The target is an LtfC/p132/Gp6 beta-sandwich domain-containing protein from Nocardiaceae.

Target sequence: MKSYGLGWSPHRNHINLYTGADWILERTNPDGIFPPGTSIEIKWENGQTWPGSIDGDTVSWRVESATVALVPDQTEFTIWVRYPNAETSTTDDYPWIIGAARYQK

Starting antibody Fv, with each chain numbered sequentially: VH: QVQLVQSGAEVKKPGSSVKVSCKASGYTFPIDFDSWVRQAPGQGLEYLGYIYPVIGYTNYNEKFKGRVTITADKSTSTAYMELSSLRSEDTAVYYCARSYIYFDPEESGQVWGQGTMVTVSS VL: DVVMTQSPLSLPVTLGQPASISCRSSQSLLRSIGSNSLNWFQQRPGQSPRRLIYKASNRVSGVPDRFSGSGSGTDFTLKISRVEAEDVGVYYCMQTFQNPPTFGQGTKLEIK

In silico complex, binder last:
Amino acid sequence: MKSYGLGWSPHRNHINLYTGADWILERTNPDGIFPPGTSIEIKWENGQTWPGSIDGDTVSWRVESATVALVPDQTEFTIWVRYPNAETSTTDDYPWIIGAARYQK
Amino acid sequence: QVQLVQSGAEVKKPGSSVKVSCKASGYTFPIDFDSWVRQAPGQGLEYLGYIYPVIGYTNYNEKFKGRVTITADKSTSTAYMELSSLRSEDTAVYYCARSYIYFDPEESGQVWGQGTMVTVSS
Amino acid sequence: DVVMTQSPLSLPVTLGQPASISCRSSQSLLRSIGSNSLNWFQQRPGQSPRRLIYKASNRVSGVPDRFSGSGSGTDFTLKISRVEAEDVGVYYCMQTFQNPPTFGQGTKLEIK
Repeated sequence: MKSYGLGWSPHRNHINLYTGADWILERTNPDGIFPPGTSIEIKWENGQTWPGSIDGDTVSWRVESATVALVPDQTEFTIWVRYPNAETSTTDDYPWIIGAARYQK
Repeated sequence: QVQLVQSGAEVKKPGSSVKVSCKASGYTFPIDFDSWVRQAPGQGLEYLGYIYPVIGYTNYNEKFKGRVTITADKSTSTAYMELSSLRSEDTAVYYCARSYIYFDPEESGQVWGQGTMVTVSS
Repeated sequence: DVVMTQSPLSLPVTLGQPASISCRSSQSLLRSIGSNSLNWFQQRPGQSPRRLIYKASNRVSGVPDRFSGSGSGTDFTLKISRVEAEDVGVYYCMQTFQNPPTFGQGTKLEIK
């Protein structure tokens, strides 16, 4: 069977977590500013959601350790990019990254 | 690895329009975007604008207001830059570049097309 | 628009010697999270540009470690610790702090 799926294929990765530690991450769009109204968030399969903070060309997270603790090892996630759609008053949502939590020692 | 291939050189008369294409060989992700930059002979780099090709969002350098249009065709992974009301000072090499962002910064990056010479002369 | 001013515009350098290029922006490029939206590009003769540095000081993968970027706010520097023949070309800073992105004038690096 072919290794390719149909439709959009998000990037695959892990989110590395440490027991008792905050989770801090930033990523920069190297050539441009995110479209106005863009939201980026990490949705965990256990129901947790970690919204990113967008500042121009950069998205960032600071997730306090007590909130990190609510995500068990190997919990699956999708990082969603959501763009406003003025015609529908909703968002156009795209999976960017998928994977699972991986607790480090 | 994504590669960008641009359309061939063009010779245009003042007042006409030119449309340069830029075809990507790989997947286009929703957060990826295409930039357009030009360089007149012997001169520096000048930013024209960009597009997020999946959603069609564009932003243009106001210097080119009303003359530049950037579009994308998701089905062919091709972006287009059209410059209208051409003047002799629009003679330049026009570049496209694709930027992409991964969580692993070593996988993030940018690729450039080979450039398209546009010559505007009477 | 954010104006980017480079100096020098022409930089003749002896092989093996260091080179330093300055870039000044007309406003701060410092984000609230402490990063700077400043990039450095290299264009070798007859080639497309390539990014060397992003966020003022981060080297793009595959760029030799003799290239380094520094600075914050409005003042930025690209350094080459030991210039090699392949480093000949034009170097540009570029800001992505606000639309539109803008380039400096370029600095032509030549071997003297």

The structures and binding effects described here all come from prediction, not measurement.

The predicted outcome for H:I55G/H:Y102F/L:R31S, compared with the starting design, is a loss. (H: and L: mark the binder's heavy and light chains; target residues have no prefix.) Originally H:Ile55 rests against Tyr83 and Tyr94, H:Tyr102 meets His11, and L:Arg31 forms salt bridges with Asp55 and Asp57. The variant cannot be placed reliably, so lost packing and charge pairing are only a plausible explanation. The starting design remains the current lead.

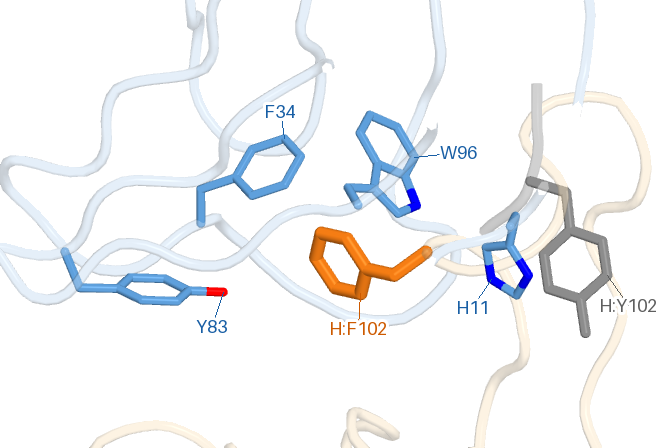
H:Y102F laid onto the earlier design's pose, with the old side chain gray, the new one orange, and target His11, Phe34, Tyr83 and Trp96 blue. The close-ups each come from a single predicted structure, whose polar contacts are dashed; the text goes by what most predictions agree on, which may be fewer bonds.

With H:P30R/H:I101Y/L:S32D in place, the target is predicted to be engaged worse than by the current lead. H:Pro30 had sat against Trp8 and Tyr94, H:Ile101 against Asn29, Pro30 and Trp96, and L:Ser32 had hydrogen-bonded to Asp55. The new arrangement is uncertain, but the larger side chains may crowd the aromatic surface, and an aspartate could repel Asp55.

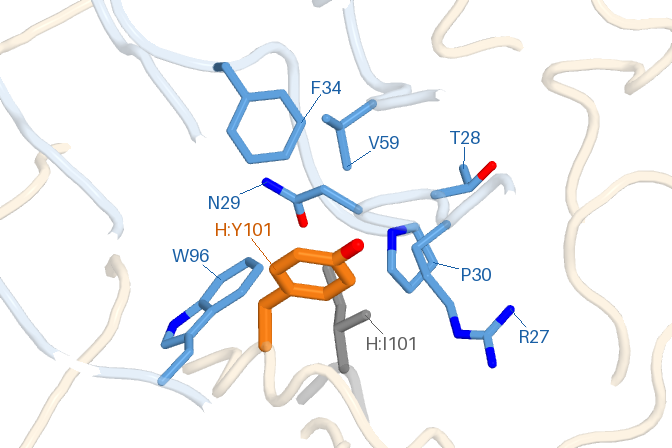
H:I101Y with target Asn29, Pro30, Phe34 and Trp96.

Given H:F29M/H:S99E/L:S32A, binding is expected to diminish. These swaps remove a ring lying on Pro10 and His11, and hydroxyls that bond to Asp31 and Asp55. No trustworthy geometry emerges, though a glutamate beside Asp31 looks electrostatically unfavorable.

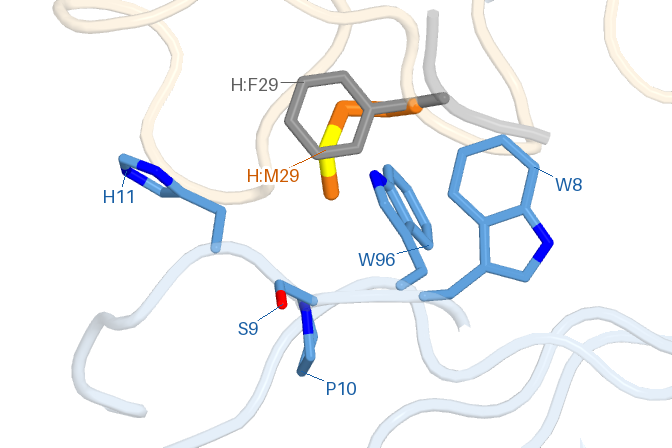
H:F29M with target Trp8, Pro10 and His11.

H:I55F/H:F103T/L:S37N is expected to lower affinity. In the current lead, H:Phe103 of CDR-H3 nestles among the strand residues Leu25, Ile79 and Ile97, a hydrophobic patch that threonine would probably cover poorly. The other swaps alter the contact with Tyr83 and Tyr94 and a hydrogen bond to Asp57, and without a dependable complex the cause stays open.

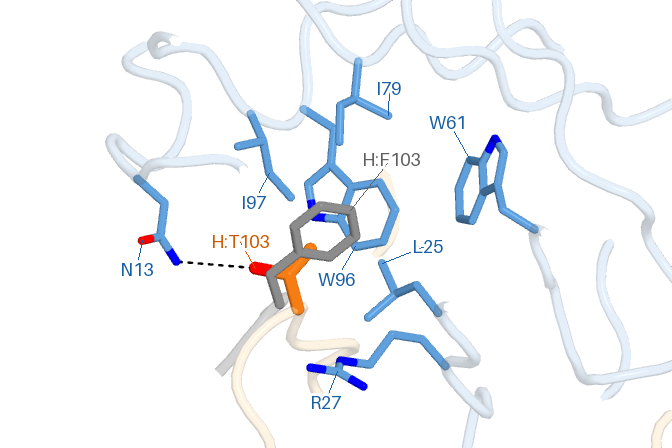
H:F103T with target Leu25, Arg27, Ile79 and Ile97.

For H:I31L/H:S99N, the computed outcome against the current lead is a gain. H:Leu31 keeps the isoleucine's contacts with Phe34 and Trp96 and also reaches Ile40 and Val81, perhaps because branching farther from the backbone suits this hydrophobic cluster. H:Asn99 hydrogen-bonds to Asp31 as the serine did. The extra packing is an attractive explanation, but neither swap is tested alone. Both go forward in the new lead.

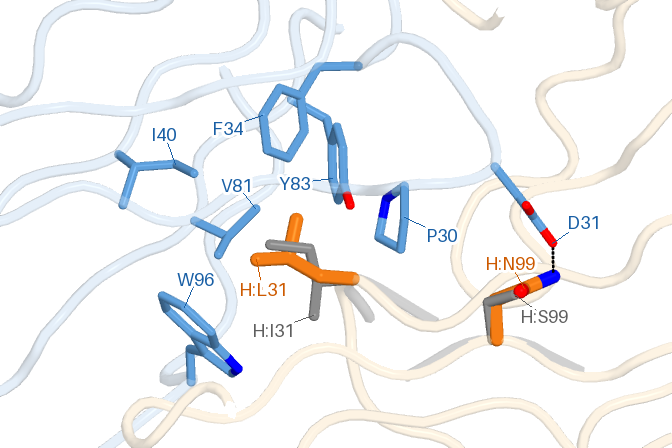
H:I31L/H:S99N with target Asp31, Phe34, Ile40, Val81 and Trp96.

With H:Y27F/H:F29L/L:F97S, modelled binding is poorer than for the current lead. H:Tyr27 had leaned on Trp8 and bonded to the Ser9 backbone; phenylalanine loses that bond and lies against Tyr4 instead. H:Leu29 leaves His11 and only grazes Trp8 and Ser9, while light-chain position 97 stays marginal. L:Arg31 also loses its salt bridge to Asp55, so polar losses may be adding up.

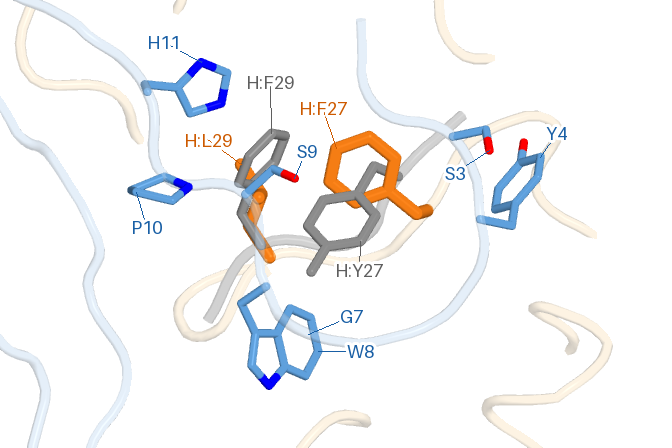
H:Y27F/H:F29L with target Tyr4, Trp8, Ser9 and His11.

Given H:L31V/H:Y102L/H:F103G, the expectation is weaker binding. H:Gly103 preserves the backbone hydrogen bond to Arg27, but nothing replaces the ring against Ile15, Trp23, Leu25, Ile79 and Ile97. The shorter H:Val31 no longer reaches Phe34 or Ile40, and H:Leu102 merely skims His11. All three swaps shed packing, which probably explains the result.

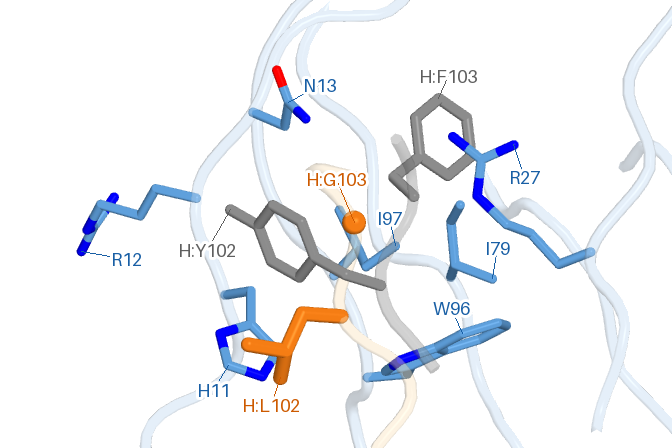
H:F103G/H:Y102L with target His11, Arg27, Ile79 and Ile97.

H:I55W on its own is predicted to reduce affinity. The isoleucine lies among Pro35, Tyr83 and Tyr94. Tryptophan gives up Tyr94 for Pro84, even bonding to its backbone, while H:Pro30 comes away from Trp8 and Trp96. It seems the new hydrogen bond does not repay the disturbed aromatic packing.

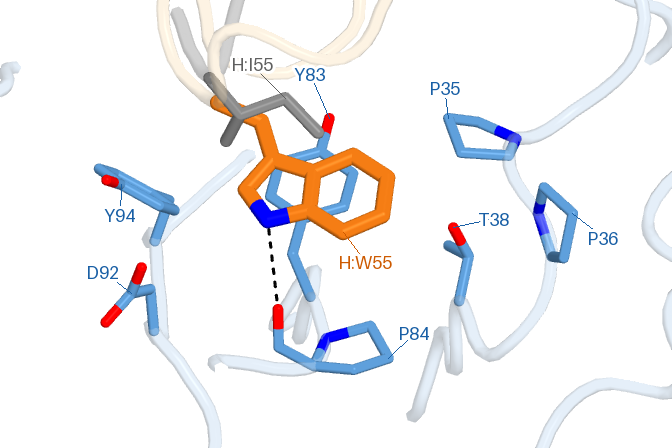
H:I55W with target Pro35, Tyr83, Pro84 and Tyr94.

The modelled result for H:Y27F/L:R31I, relative to the current lead, is a loss. H:Phe27 stays on Trp8 this time, but again makes no bond to Ser9. L:Ile31 touches Asp55 and Thr58 without any charge to pair with Asp55 and Asp57. Either missing polar interaction could be responsible.

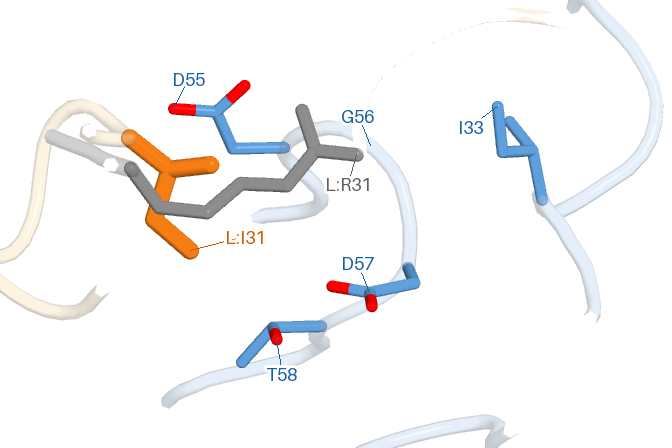
L:R31I with target Asp55, Gly56, Asp57 and Thr58.

Carrying H:Y27W/H:I55F/L:R31Y, the binder is predicted to hold the target less well than the current lead does. H:Trp27 makes only glancing contact around Trp8, and L:Tyr31 covers Asp55, Gly56 and Asp57 without salt bridges. H:Phe55 adds Val81 to the isoleucine's partners, but the backbone of H:Pro30 loses its bond to Tyr83. More aromatic surface apparently fails to compensate for these losses.

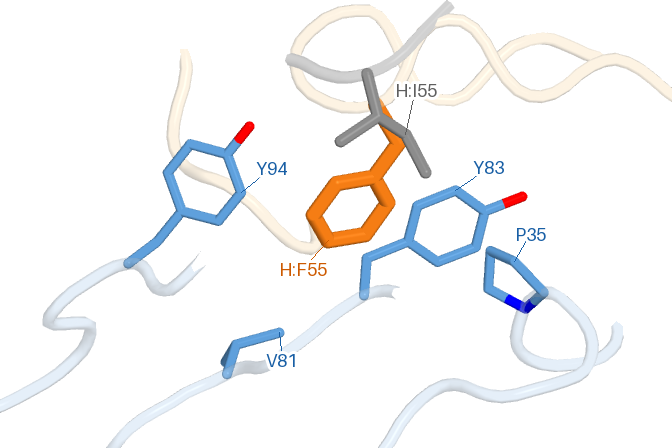
H:I55F with target Pro35, Val81, Tyr83 and Tyr94.

Given H:F29S, binding is expected to improve. The phenylalanine had rested on His11, whereas serine only brushes Trp8, His11 and Trp96, so the local contacts do not explain the gain. Elsewhere H:Tyr52 picks up packing with Ile33 and Phe34, while H:Tyr50 and H:Pro30 lose contacts. A small residue may let the heavy-chain loops settle more comfortably. This variant becomes the current lead.

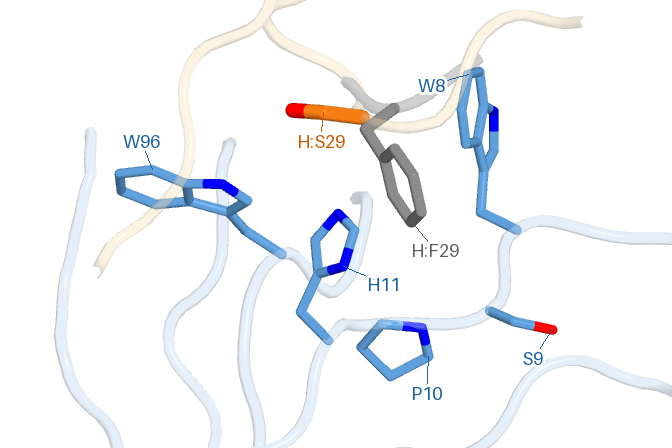
H:F29S with target Trp8, His11 and Trp96.

H:Y52I/H:Q110H/L:R31Y is expected to cost affinity. H:Ile52 keeps Pro35 and touches Tyr83, but forfeits the tyrosine's hydrogen bonds to Asn29 and the Ile33 backbone. H:His110 still bonds to Asp31, and L:Tyr31 trades salt bridges for hydrogen bonds to Asp57. The missing hydroxyl and positive charge are the likeliest causes.

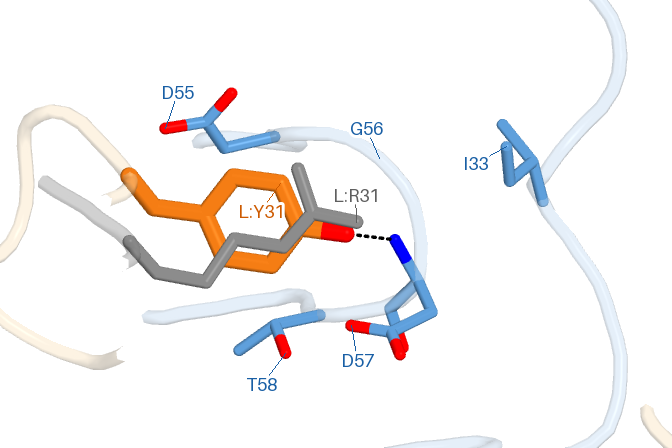
L:R31Y with target Asp55, Gly56, Asp57 and Thr58.

For H:F33S/H:P105D/L:P101L, the predicted outcome against the current lead is a large gain. H:Phe33 had pressed on Asp31 and Gly32, whereas serine scarcely reaches the target. L:Leu101 now lies against Asp31 and Ile33, where proline made little contact, and H:Asp105 makes a backbone hydrogen bond to Arg27. H:Tyr50 regains its hold on Gly32 and Ile33, although H:Tyr52, H:Asn99 and H:Ile101 each lose hydrogen bonding. Removing the ring may give this target loop room to seat against the leucine, but the credit belongs to the set. All three swaps enter the current lead.

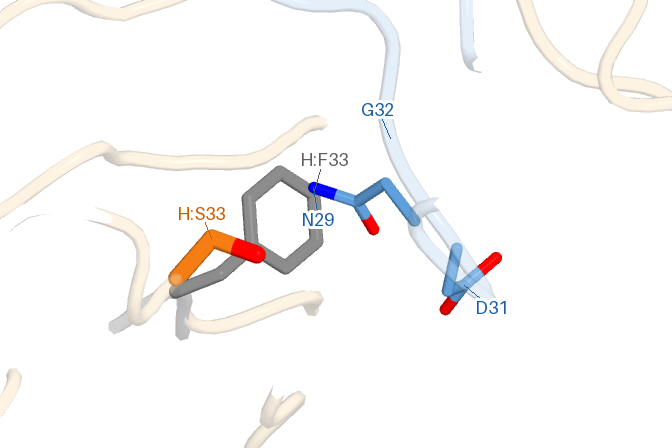
H:F33S with target Asn29, Asp31 and Gly32.

With H:V54L/L:T96F in place, computed binding falls below that of the current lead. H:Leu54 keeps Tyr94 but exchanges Leu6 and Tyr83 for Trp8. L:Phe96 spreads over Thr28, Pro30 and Asp57, losing the threonine's hydrogen bond to Asp57. Covering a carboxylate while removing its partner may be costly.

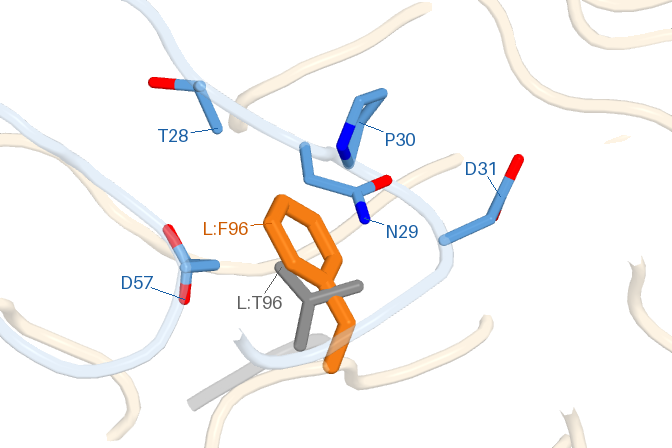
L:T96F with target Thr28, Pro30, Asp31 and Asp57.

Given H:E106W/L:S32K, the prediction is diminished binding. H:Trp106 lies against Arg27, which the glutamate hardly reached, but L:Lys32 loses the serine's hydrogen bonds to Asp55. This suggests that a positive charge near the acidic patch is of little use unless it is well positioned.

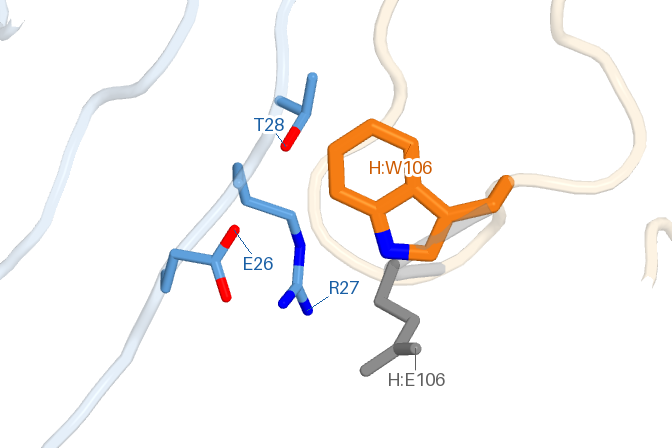
H:E106W, with the old binder laid onto the new pose, beside target Glu26, Arg27 and Thr28.

H:S33T is expected to leave affinity about intact. Like serine, threonine only skirts Asn29, and it also brushes Asp31. H:Ser35 gains packing against Asp31, while H:Val54 slips off Tyr83 and H:Ile55 off Pro35. The extra methyl seems tolerated without benefit, and the current lead keeps its serine.

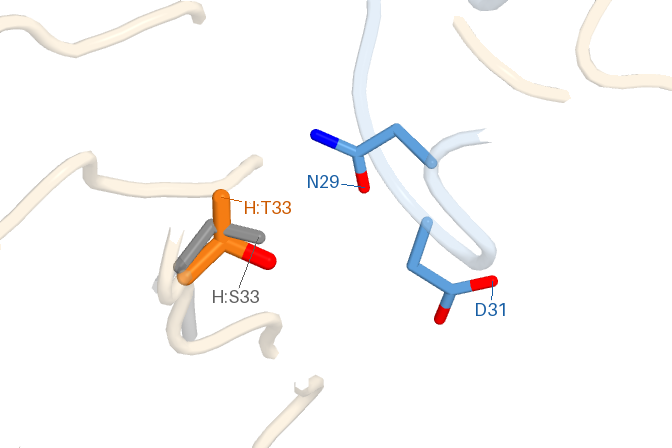
H:S33T with target Asn29 and Asp31.

The best variant overall carries H:F29S/H:I31L/H:F33S/H:S99N/H:P105D/L:P101L. It is predicted to bind far better than the starting design, and its interface is modelled with confidence.

Final sequence: VH: QVQLVQSGAEVKKPGSSVKVSCKASGYTSPLDSDSWVRQAPGQGLEYLGYIYPVIGYTNYNEKFKGRVTITADKSTSTAYMELSSLRSEDTAVYYCARNYIYFDDEESGQVWGQGTMVTVSS VL: DVVMTQSPLSLPVTLGQPASISCRSSQSLLRSIGSNSLNWFQQRPGQSPRRLIYKASNRVSGVPDRFSGSGSGTDFTLKISRVEAEDVGVYYCMQTFQNPLTFGQGTKLEIK

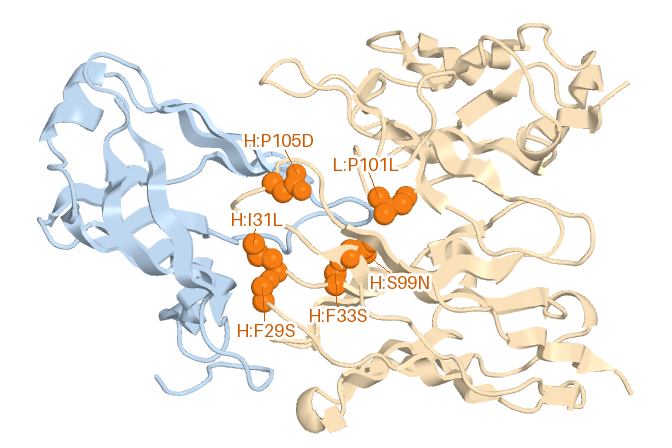
The whole final complex, with the target pale blue, the binder pale orange, and side chains that differ from the start as orange spheres.

The predictions favor well-fitted hydrophobic side chains on the target's nonpolar patches. That means an aromatic ring at H:Phe103 for the Trp23, Leu25, Ile79 and Ile97 surface, the reach of H:Leu31 and H:Ile101 around Phe34 and Trp96, and the compact H:Pro30, H:Val54 and H:Ile55 beside Tyr83 and Tyr94. They also favor specific polar partners: the charge of L:Arg31 and the small hydroxyl side chains of L:Ser32, L:Ser37 and L:Thr96 for Asp55 and Asp57, and H:Tyr50 and H:Tyr52 along the loop from Asn29 to Pro35. Serine is preferred to phenylalanine at heavy-chain position 29, and serine or threonine serves at heavy-chain position 33 in the company of H:Asp105 and L:Leu101.

The predictions argue against tryptophan in place of H:Ile55. Less firmly, because those swaps came in groups, they also argue against shrinking H:Phe103 or H:Leu31, removing the hydroxyls of H:Tyr27 or H:Tyr52, and depriving the target's aspartates of their partners or setting acidic side chains beside them.